# Fitting a nanobody to a basic site on an SMI1/KNR4 family protein

A surface rich in lysine and arginine poses a chemical problem: its charged groups are well solvated, so a binder must replace the water it displaces while also fitting the nonpolar patches between them. The site considered here, on an SMI1/KNR4 family protein from Flavobacteriaceae, combined basic helical segments with loops bearing aromatic and small polar side chains.

Target sequence: MPFPLDMQYIDEAEQELGTRFPASFRNRMAHENGGEVATDDDEWILFPFFDRTDKKRISRTCNHIVLETQKAREWQGFPVEAVAIASNGLGDMLVLLPAEGDNTIWAQQFICGAMKVVKPK

Starting nanobody (VHH): QVQLQESGGGLVQAGGSLRLSCAASGITISSANMAWYRQTPGKQRERIAIIYTDGDTDYVDSVKGRFTISRDDAKNTMYLQMNSLIPEDTAVYYCNLLDLTDETVEEFWGRGTQVTVSS

The two are predicted to dock like this:
């Protein structure tokens, strides 16, 4: 089971990414940093925020949203400004896109506005 | 200079077994998370197994019960024992190391080794 998360680590990720997450996503991740979510036709494992509270949390959250987003942004065709938030274990990613520039009006619901990205050949 | 060297890949018939090794140099694995990824053409690298700094392991469902990740800190080497191989396991397998020293994350990759499972 993922641990609860201090909001300071979400704030740090937002600063590093230059964006804001929807309030529903922030609250969900503060309660449970990671875990499973479902979309219509798929199940996803959320990347955690990097939690440096202790050595165990560091080890368990090191594959975090910021790192995975940086890796995904190196892929050809990955949407500009997209943030990778989950994987489905088949190599696909779930991403959030900021609406209309730096506004984070992605949705009032946790995962609304997320999209699936398949790595191009 | 950090280097990760995979070995043990090759061609094997379905139902067979292989053992992959990843020898690290220039870095000590005992304070790192280590993982095996695999990649098929047109897809992202998929993490299939991880061994944490405390020795706990985790696997994706498609390999649970068939693959076992392990590490030998004295030899500075990680392993993946792959049993009951199926053609869908055909991929390039990559060693991954996340160095967690000083509360930052630095990631290193091996060059990959091909595993081909024939029916």
């Amino acid at each position: 089971m993922p641990f609860p998360l201090d909001m300071q680590y979400i704030d740090e990720a937002e600063q590093e990414l230059g964006t804001r997450f929807p309030a529903s996503f922030r609250n969900r991740m503060a309660h449970e940093n990671g875990g499973e979510v479902a979309t219509d036709d798929d199940e996803w494992i959320l990347f955690p925020f990097f939690d440096r509270t202790d050595k165990k949390r560091i080890s368990r959250t090191c594959n975090h949203i910021v790192l995975e987003t940086q890796k995904a942004r190196e892929w050809q065709g990955f949407p500009v400004e997209a943030v990778a938030i989950a994987s489905n274990g088949l190599g696909d990613m779930l991403v959030l896109l900021p609406a209309e520039g730096d506004n984070t009006i992605w949705a009032q619901q946790f995962i609304c506005g997320a999209m699936k990205v398949v790595k191009p050949k | 200079q950090v280097q990760l060297q995979e070995s043990g890949g090759g061609l094997v018939q379905a139902g067979g077994s292989l053992r992959l090794s990843c020898a690290a140099s220039g870095i000590t694995i005992s304070s790192a998370n280590m993982a095996w990824y695999r990649q098929t053409p047109g897809k992202q690298r998929e993490r299939i197994a991880i061994i944490y700094t405390d020795g706990d392991t985790d696997y994706v469902d498609s390999v649970k019960g068939r693959f076992t990740i392990s590490r030998d800190d004295a030899k500075n080497t990680m392993y993946l024992q792959m049993n009951s191989l199926i053609p869908e396991d055909t991929a390039v397998y990559y060693c991954n190391l996340l160095d967690l020293t000083d509360e930052t994350v630095e990631e290193f990759w091996g060059r990959g080794t091909q595993v081909t499972v024939s029916s």

Residues were numbered sequentially along each chain, not by an antibody scheme. All structures and effects came from computation rather than experiment.

In the starting design, the nanobody's first complementarity-determining region (CDR1) and its second (CDR2) met target Ser59 and Arg60, while CDR3 reached target Phe50, Ile58, Cys62 and Lys71. Each mutant carried substitutions in the nanobody and was compared with the template, the best design up to that point.

## Mutant 1

Changing tyrosine 52 to aspartate and aspartate 54 to glutamine was predicted to be strongly deleterious. In the template's CDR2, Tyr52 had packed against target Ser59 and Arg60, and Asp54 had formed a salt bridge with that arginine. The mutant could not be placed reliably, suggesting that a relocated carboxylate did not make up for the original ring and charge.

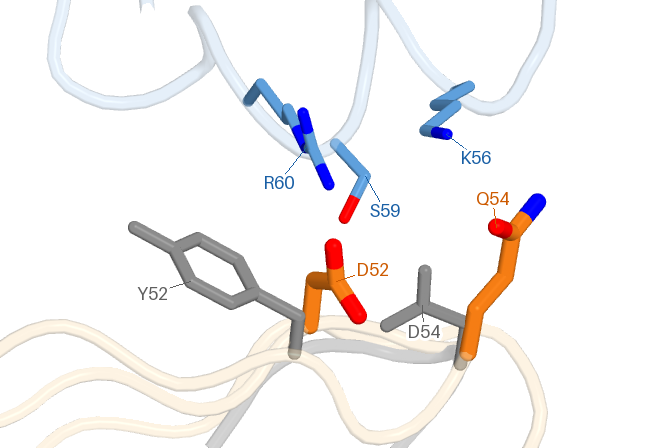
Tyrosine 52 to aspartate and aspartate 54 to glutamine near target Ser59 and Arg60, with old side chains gray, new ones orange and target residues blue. The close-ups each come from a single predicted structure, whose polar contacts are dashed; only those that persist from model to model count as bonds in the text.

## Mutant 2

Leucine 98 to isoleucine, in CDR3, gave a predicted gain. The leucine had only grazed target Cys62 and Asn63, whereas isoleucine packed against Cys62. Since the two are isomers, the benefit probably came from shape. This mutant became the template.

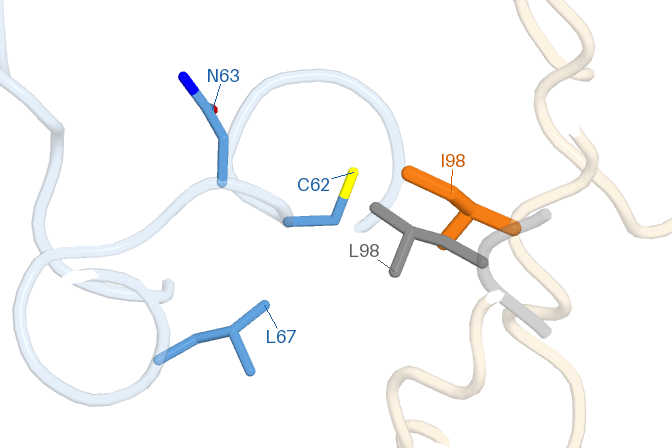
Leucine 98 to isoleucine beside target Cys62, Asn63 and Leu67.

## Mutant 3

With leucine 100 to valine and glutamate 107 to aspartate, both in CDR3, the design came out behind in the prediction. Leu100 had rested on target Ile58, Ser59 and Cys62; valine kept only Ile58 of these and added Phe50. Asp107 preserved the salt bridge to target Lys71, so the altered packing was a plausible, though unproven, cause.

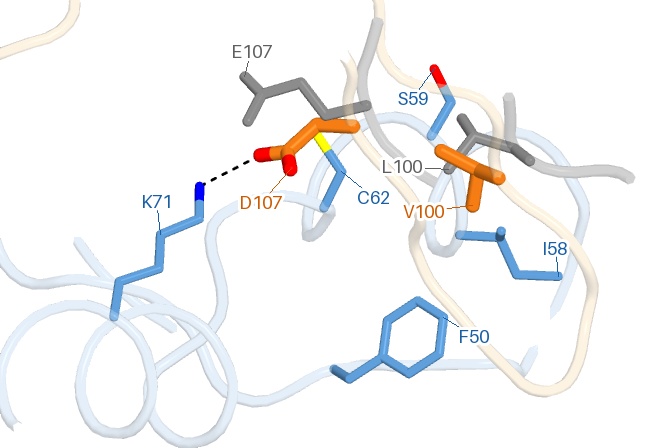
Leucine 100 to valine and glutamate 107 to aspartate, with target Phe50, Ile58, Cys62 and Lys71.

## Mutant 4

Tyrosine 52 to tryptophan, together with aspartate 54 to alanine, produced a large predicted loss. The bigger ring touched target Ser59 as well as Arg60, where this template's tyrosine touched only Arg60. Alanine, however, had no lasting contact, and the added packing apparently could not replace the salt bridge.

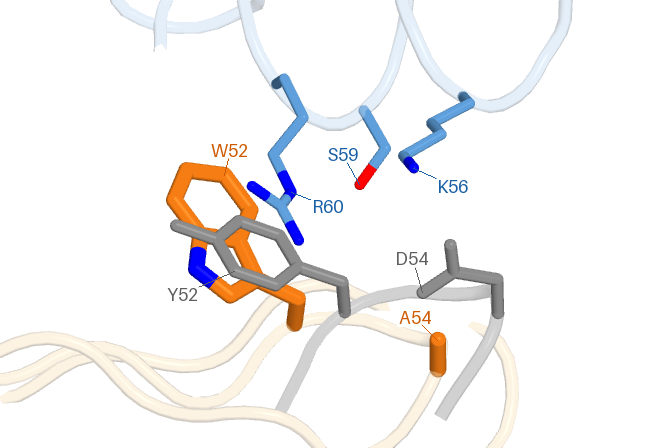
Tyrosine 52 to tryptophan and aspartate 54 to alanine near target Ser59 and Arg60.

## Mutant 5

Aspartate 54 to tyrosine and valine 105 to proline were jointly predicted to diminish binding. Tyr54 traded the salt bridge for a hydrogen bond to target Arg60 and packing along Lys56, Ser59 and Arg60, while the nanobody's Asp58 paired with the arginine. In CDR3, proline retained valine's contacts with target Phe50 and Cys62. The contacts alone did not explain the loss; the missing charge or proline's backbone restriction may have contributed.

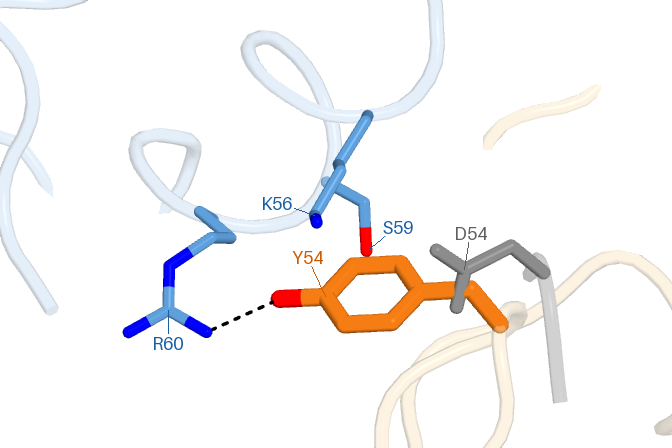
Aspartate 54 to tyrosine beside target Lys56, Ser59 and Arg60.

## Mutant 6

The combination of asparagine 33 to leucine and leucine 100 to histidine fell far behind in the prediction, and no dependable binding geometry emerged. Asn33, in CDR1, had made hydrogen bonds to target Ser59, including its backbone, which a leucine side chain cannot do. Histidine also put a polar ring where Leu100 had met target Ile58 and Cys62.

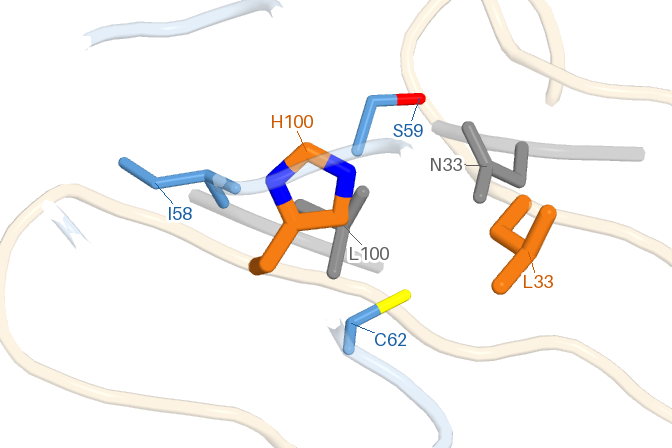
Asparagine 33 to leucine and leucine 100 to histidine near target Ile58, Ser59 and Cys62.

## Mutant 7

Converting aspartate 56 to glutamine and glutamate 107 to glutamine was predicted to be deleterious. In CDR2, position 56 went from a salt bridge with target Arg60 to a hydrogen bond. Position 107 gave up its bridge to target Lys71 and lay against Leu67. Neutral amides seemed poorer partners than carboxylates for this basic surface.

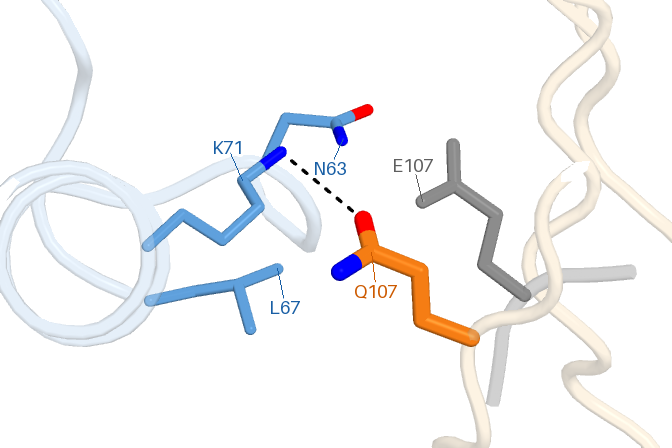
Glutamate 107 to glutamine, with target Asn63, Leu67 and Lys71.

## Mutant 8

Tyrosine 52 to phenylalanine with leucine 100 to proline led to a predicted loss. Phenylalanine lay against target Arg60 as tyrosine had. Proline kept target Ile58 and Cys62 but lost Ser59, and may also have constrained CDR3 unfavorably.

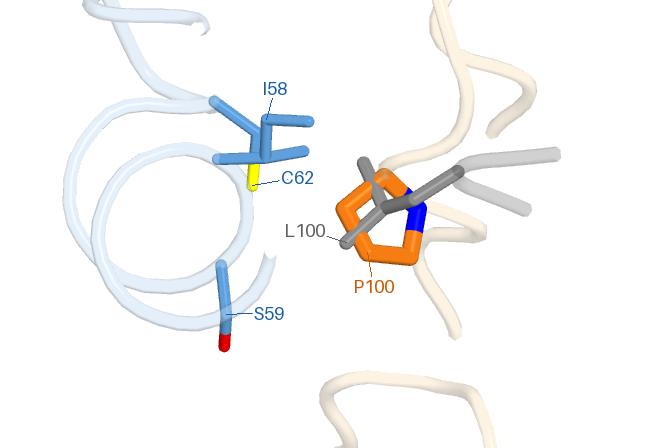
Leucine 100 to proline beside target Ile58, Ser59 and Cys62.

## Mutant 9

Replacing two CDR2 residues, tyrosine 52 to serine and aspartate 54 to alanine, was predicted to diminish binding sharply. These small side chains offered neither the ring nor the charge that had engaged target Arg60, which may explain why the complex could not be modelled with confidence.

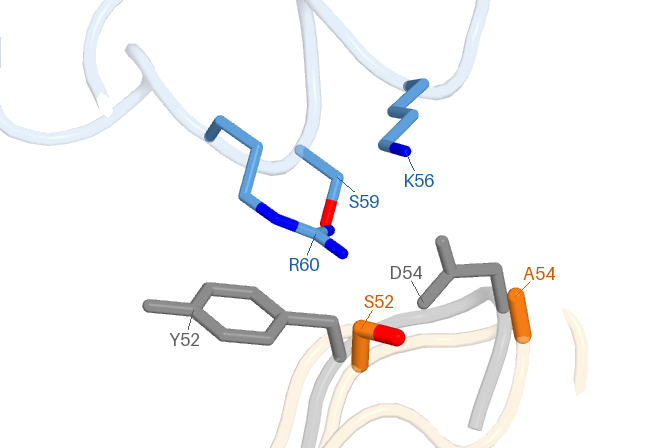
Tyrosine 52 to serine and aspartate 54 to alanine near target Arg60, with the mutant superimposed on the template's pose.

## Mutant 10

The mutant bearing leucine 100 to serine and glutamate 107 to glutamine came out behind in the prediction. Ser100 merely brushed target Ile58 and Cys62, and Gln107 only skimmed target Leu67 and Lys71. The nanobody's framework residues Gln44, Glu46 and Val60 picked up contacts with target Ala72, Gly91 and Gly89, respectively, but apparently did not offset the lost packing and salt bridge.

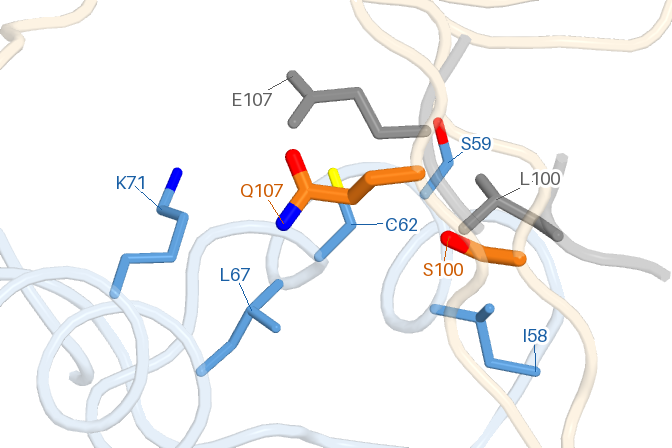
Leucine 100 to serine and glutamate 107 to glutamine, with target Ile58, Cys62, Leu67 and Lys71.

## Mutant 11

Asparagine 33 to threonine plus tyrosine 52 to phenylalanine was predicted to be highly deleterious, leaving the nanobody's position uncertain. Phenylalanine had preserved the contact with target Arg60 in mutant 8, so suspicion fell on Thr33. Its short side chain may have been unable to reproduce the amide's hydrogen bonds to target Ser59.

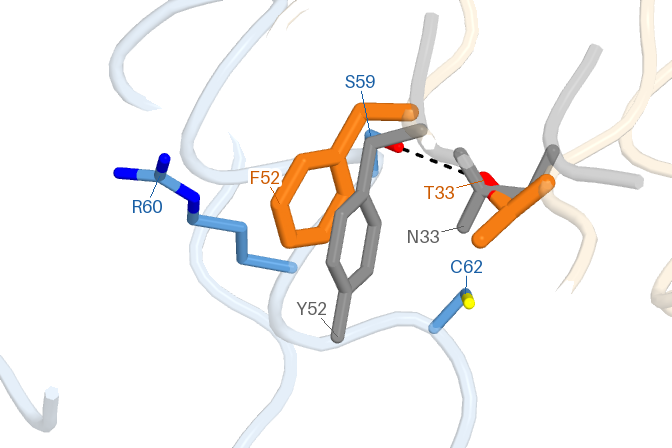
Asparagine 33 to threonine and tyrosine 52 to phenylalanine near target Ser59 and Arg60.

## Mutant 12

Leucine 100 to glutamine alone caused a large predicted loss. Of leucine's target partners, Ile58, Ser59 and Cys62, only Ile58 remained, and the nanobody shifted on the target. This single substitution isolated the effect and suggested that leucine's branched, nonpolar shape helped seat CDR3.

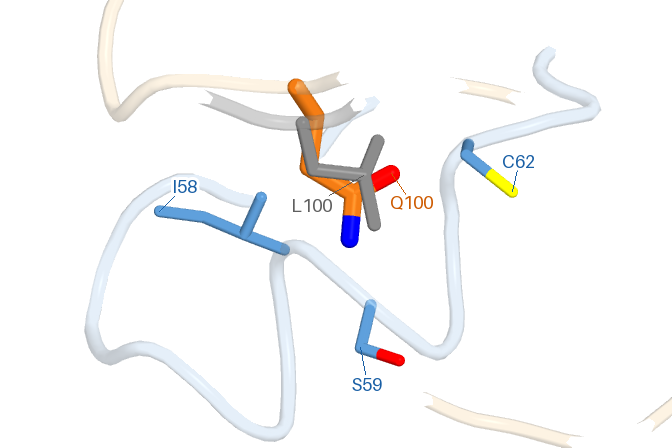
Leucine 100 to glutamine beside target Ile58, Ser59 and Cys62.

## Mutant 13

Threonine 53 to tyrosine and valine 105 to threonine were together predicted to boost binding. In CDR2, Thr53 had hydrogen-bonded to target Ser59; tyrosine instead packed across Lys55, Lys56 and Ser59 and hydrogen-bonded to the Lys56 backbone. Aromatic rings can lie well against the hydrocarbon stems of lysines, a plausible source of the gain. Thr105, similar in shape to valine, still met target Phe50 and Cys62, although the nanobody's Leu100 lost its Cys62 contact. Both substitutions entered the template.

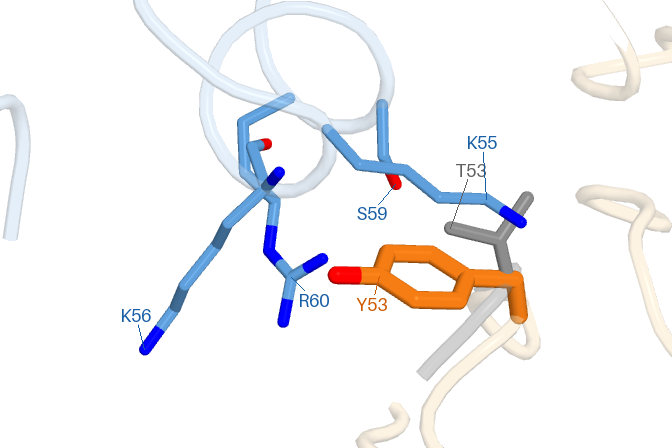
Threonine 53 to tyrosine, with target Lys55, Lys56, Ser59 and Arg60.

## Mutant 14

Aspartate 54 to asparagine with leucine 100 to lysine came out far behind in the prediction and yielded no trustworthy arrangement of the complex. Asparagine removed a charge that had paired with target Arg60. Lysine replaced the leucine resting on target Ser59 and added a positive charge that the basic site may have repelled.

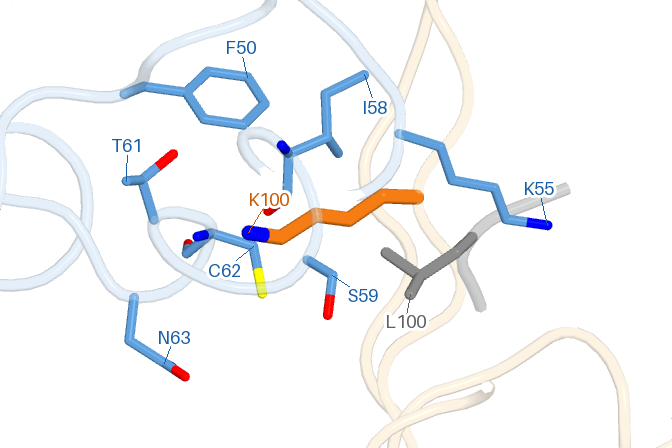
Leucine 100 to lysine near target Lys55, Ile58, Ser59 and Cys62, with the mutant superimposed on the template's pose.

## Mutant 15

Changing tyrosine 53 to isoleucine and returning threonine 105 to valine brought a large predicted loss. Ile53 touched only target Ser59, forfeiting both lysines and the backbone hydrogen bond. Val105 kept target Phe50 and Cys62, and the nanobody's Leu100 regained Cys62. The pattern pointed to tyrosine's reach as important, though neither substitution was tested alone.

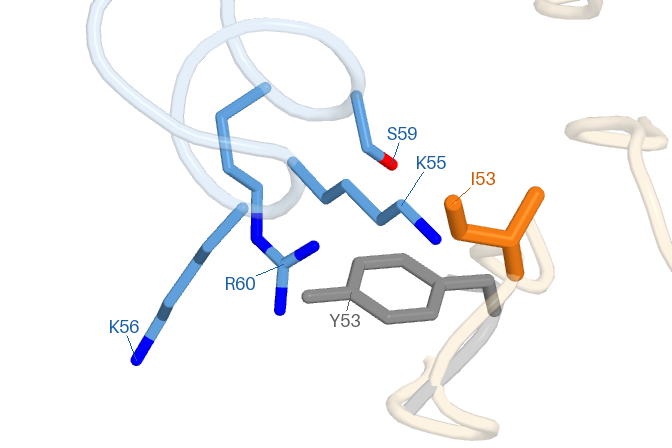
Tyrosine 53 to isoleucine beside target Lys55, Lys56 and Ser59.

## Mutant 16

Asparagine 33 to serine combined with isoleucine 98 to leucine was predicted to be strongly deleterious. Ser33 still hydrogen-bonded to target Ser59 but lost the backbone bond and the packing there. Leu98 packed on target Cys62 as isoleucine had, and the nanobody's Lys43 and Glu46 gained hydrogen bonds to the target backbone around Leu90 and Gly91. The weakened hold on Ser59 was a likely cause, although leucine had also been less favored at position 98 earlier.

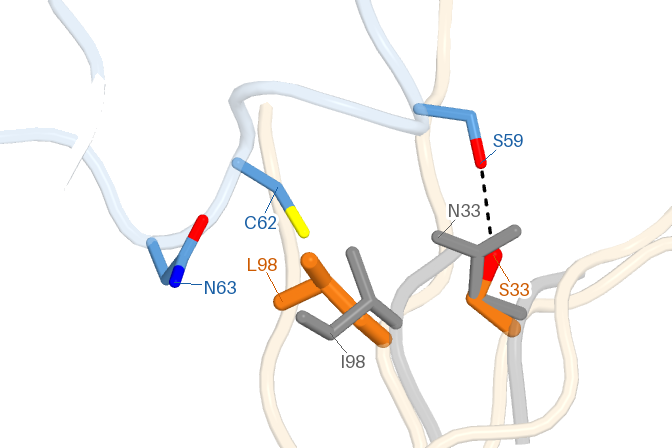
Asparagine 33 to serine and isoleucine 98 to leucine near target Ser59, Cys62 and Asn63.

## Mutant 17

Tyrosine 52 to phenylalanine together with isoleucine 98 to histidine was predicted to be beneficial. Phe52 maintained the packing on target Arg60, suggesting that the hydroxyl was dispensable. His98 kept the contact with target Cys62 and added a hydrogen bond to Asn63. That bond may have supplied the gain, but the two effects were not separated. Both substitutions were retained.

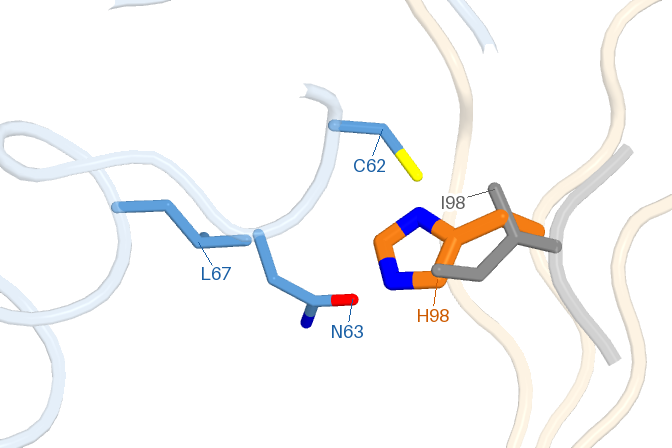
Isoleucine 98 to histidine, with target Cys62, Asn63 and Leu67.

## What the target wanted from a binder

Mutant 17 was the best design overall, with a confidently modelled interface and a large predicted gain over the start. It differed from the starting nanobody at Phe52, Tyr53, His98 and Thr105.

Final sequence: QVQLQESGGGLVQAGGSLRLSCAASGITISSANMAWYRQTPGKQRERIAIIFYDGDTDYVDSVKGRFTISRDDAKNTMYLQMNSLIPEDTAVYYCNLHDLTDETTEEFWGRGTQVTVSS

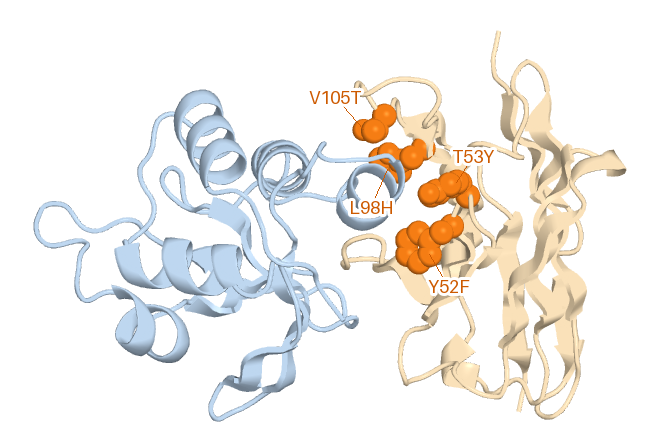
The final complex, with the target pale blue, the nanobody pale orange and the side chains that differ from the start as orange spheres.

The predictions favored carboxylates opposite the target's positive charges: Asp54 and Asp56 at Arg60, and Glu107 at Lys71. In the final model, the nanobody's Glu103 also paired with target Arg52. Aromatic rings suited the long basic side chains, with nanobody Phe52 against target Arg60 and Tyr53 across target Lys55 and Lys56.

Around target Ser59, the predictions favored the nanobody's Asn33 for hydrogen bonding and Leu100 for packing. Near target Cys62, they favored His98, which both packed and reached target Asn63, and accepted a compact threonine at position 105 against target Phe50. The framework added hydrogen bonds to target Asn63 through Tyr37 and Arg47.

The changes to avoid, on these predictions, were neutralizing the acidic residues, removing the ring at position 52 or 53, and replacing Asn33 or Leu100. Because most substitutions came in pairs, these preferences were largely inferred; only the Leu100 preference was backed by a single substitution. Extra contacts elsewhere did not rescue the mutants that gave up these interactions.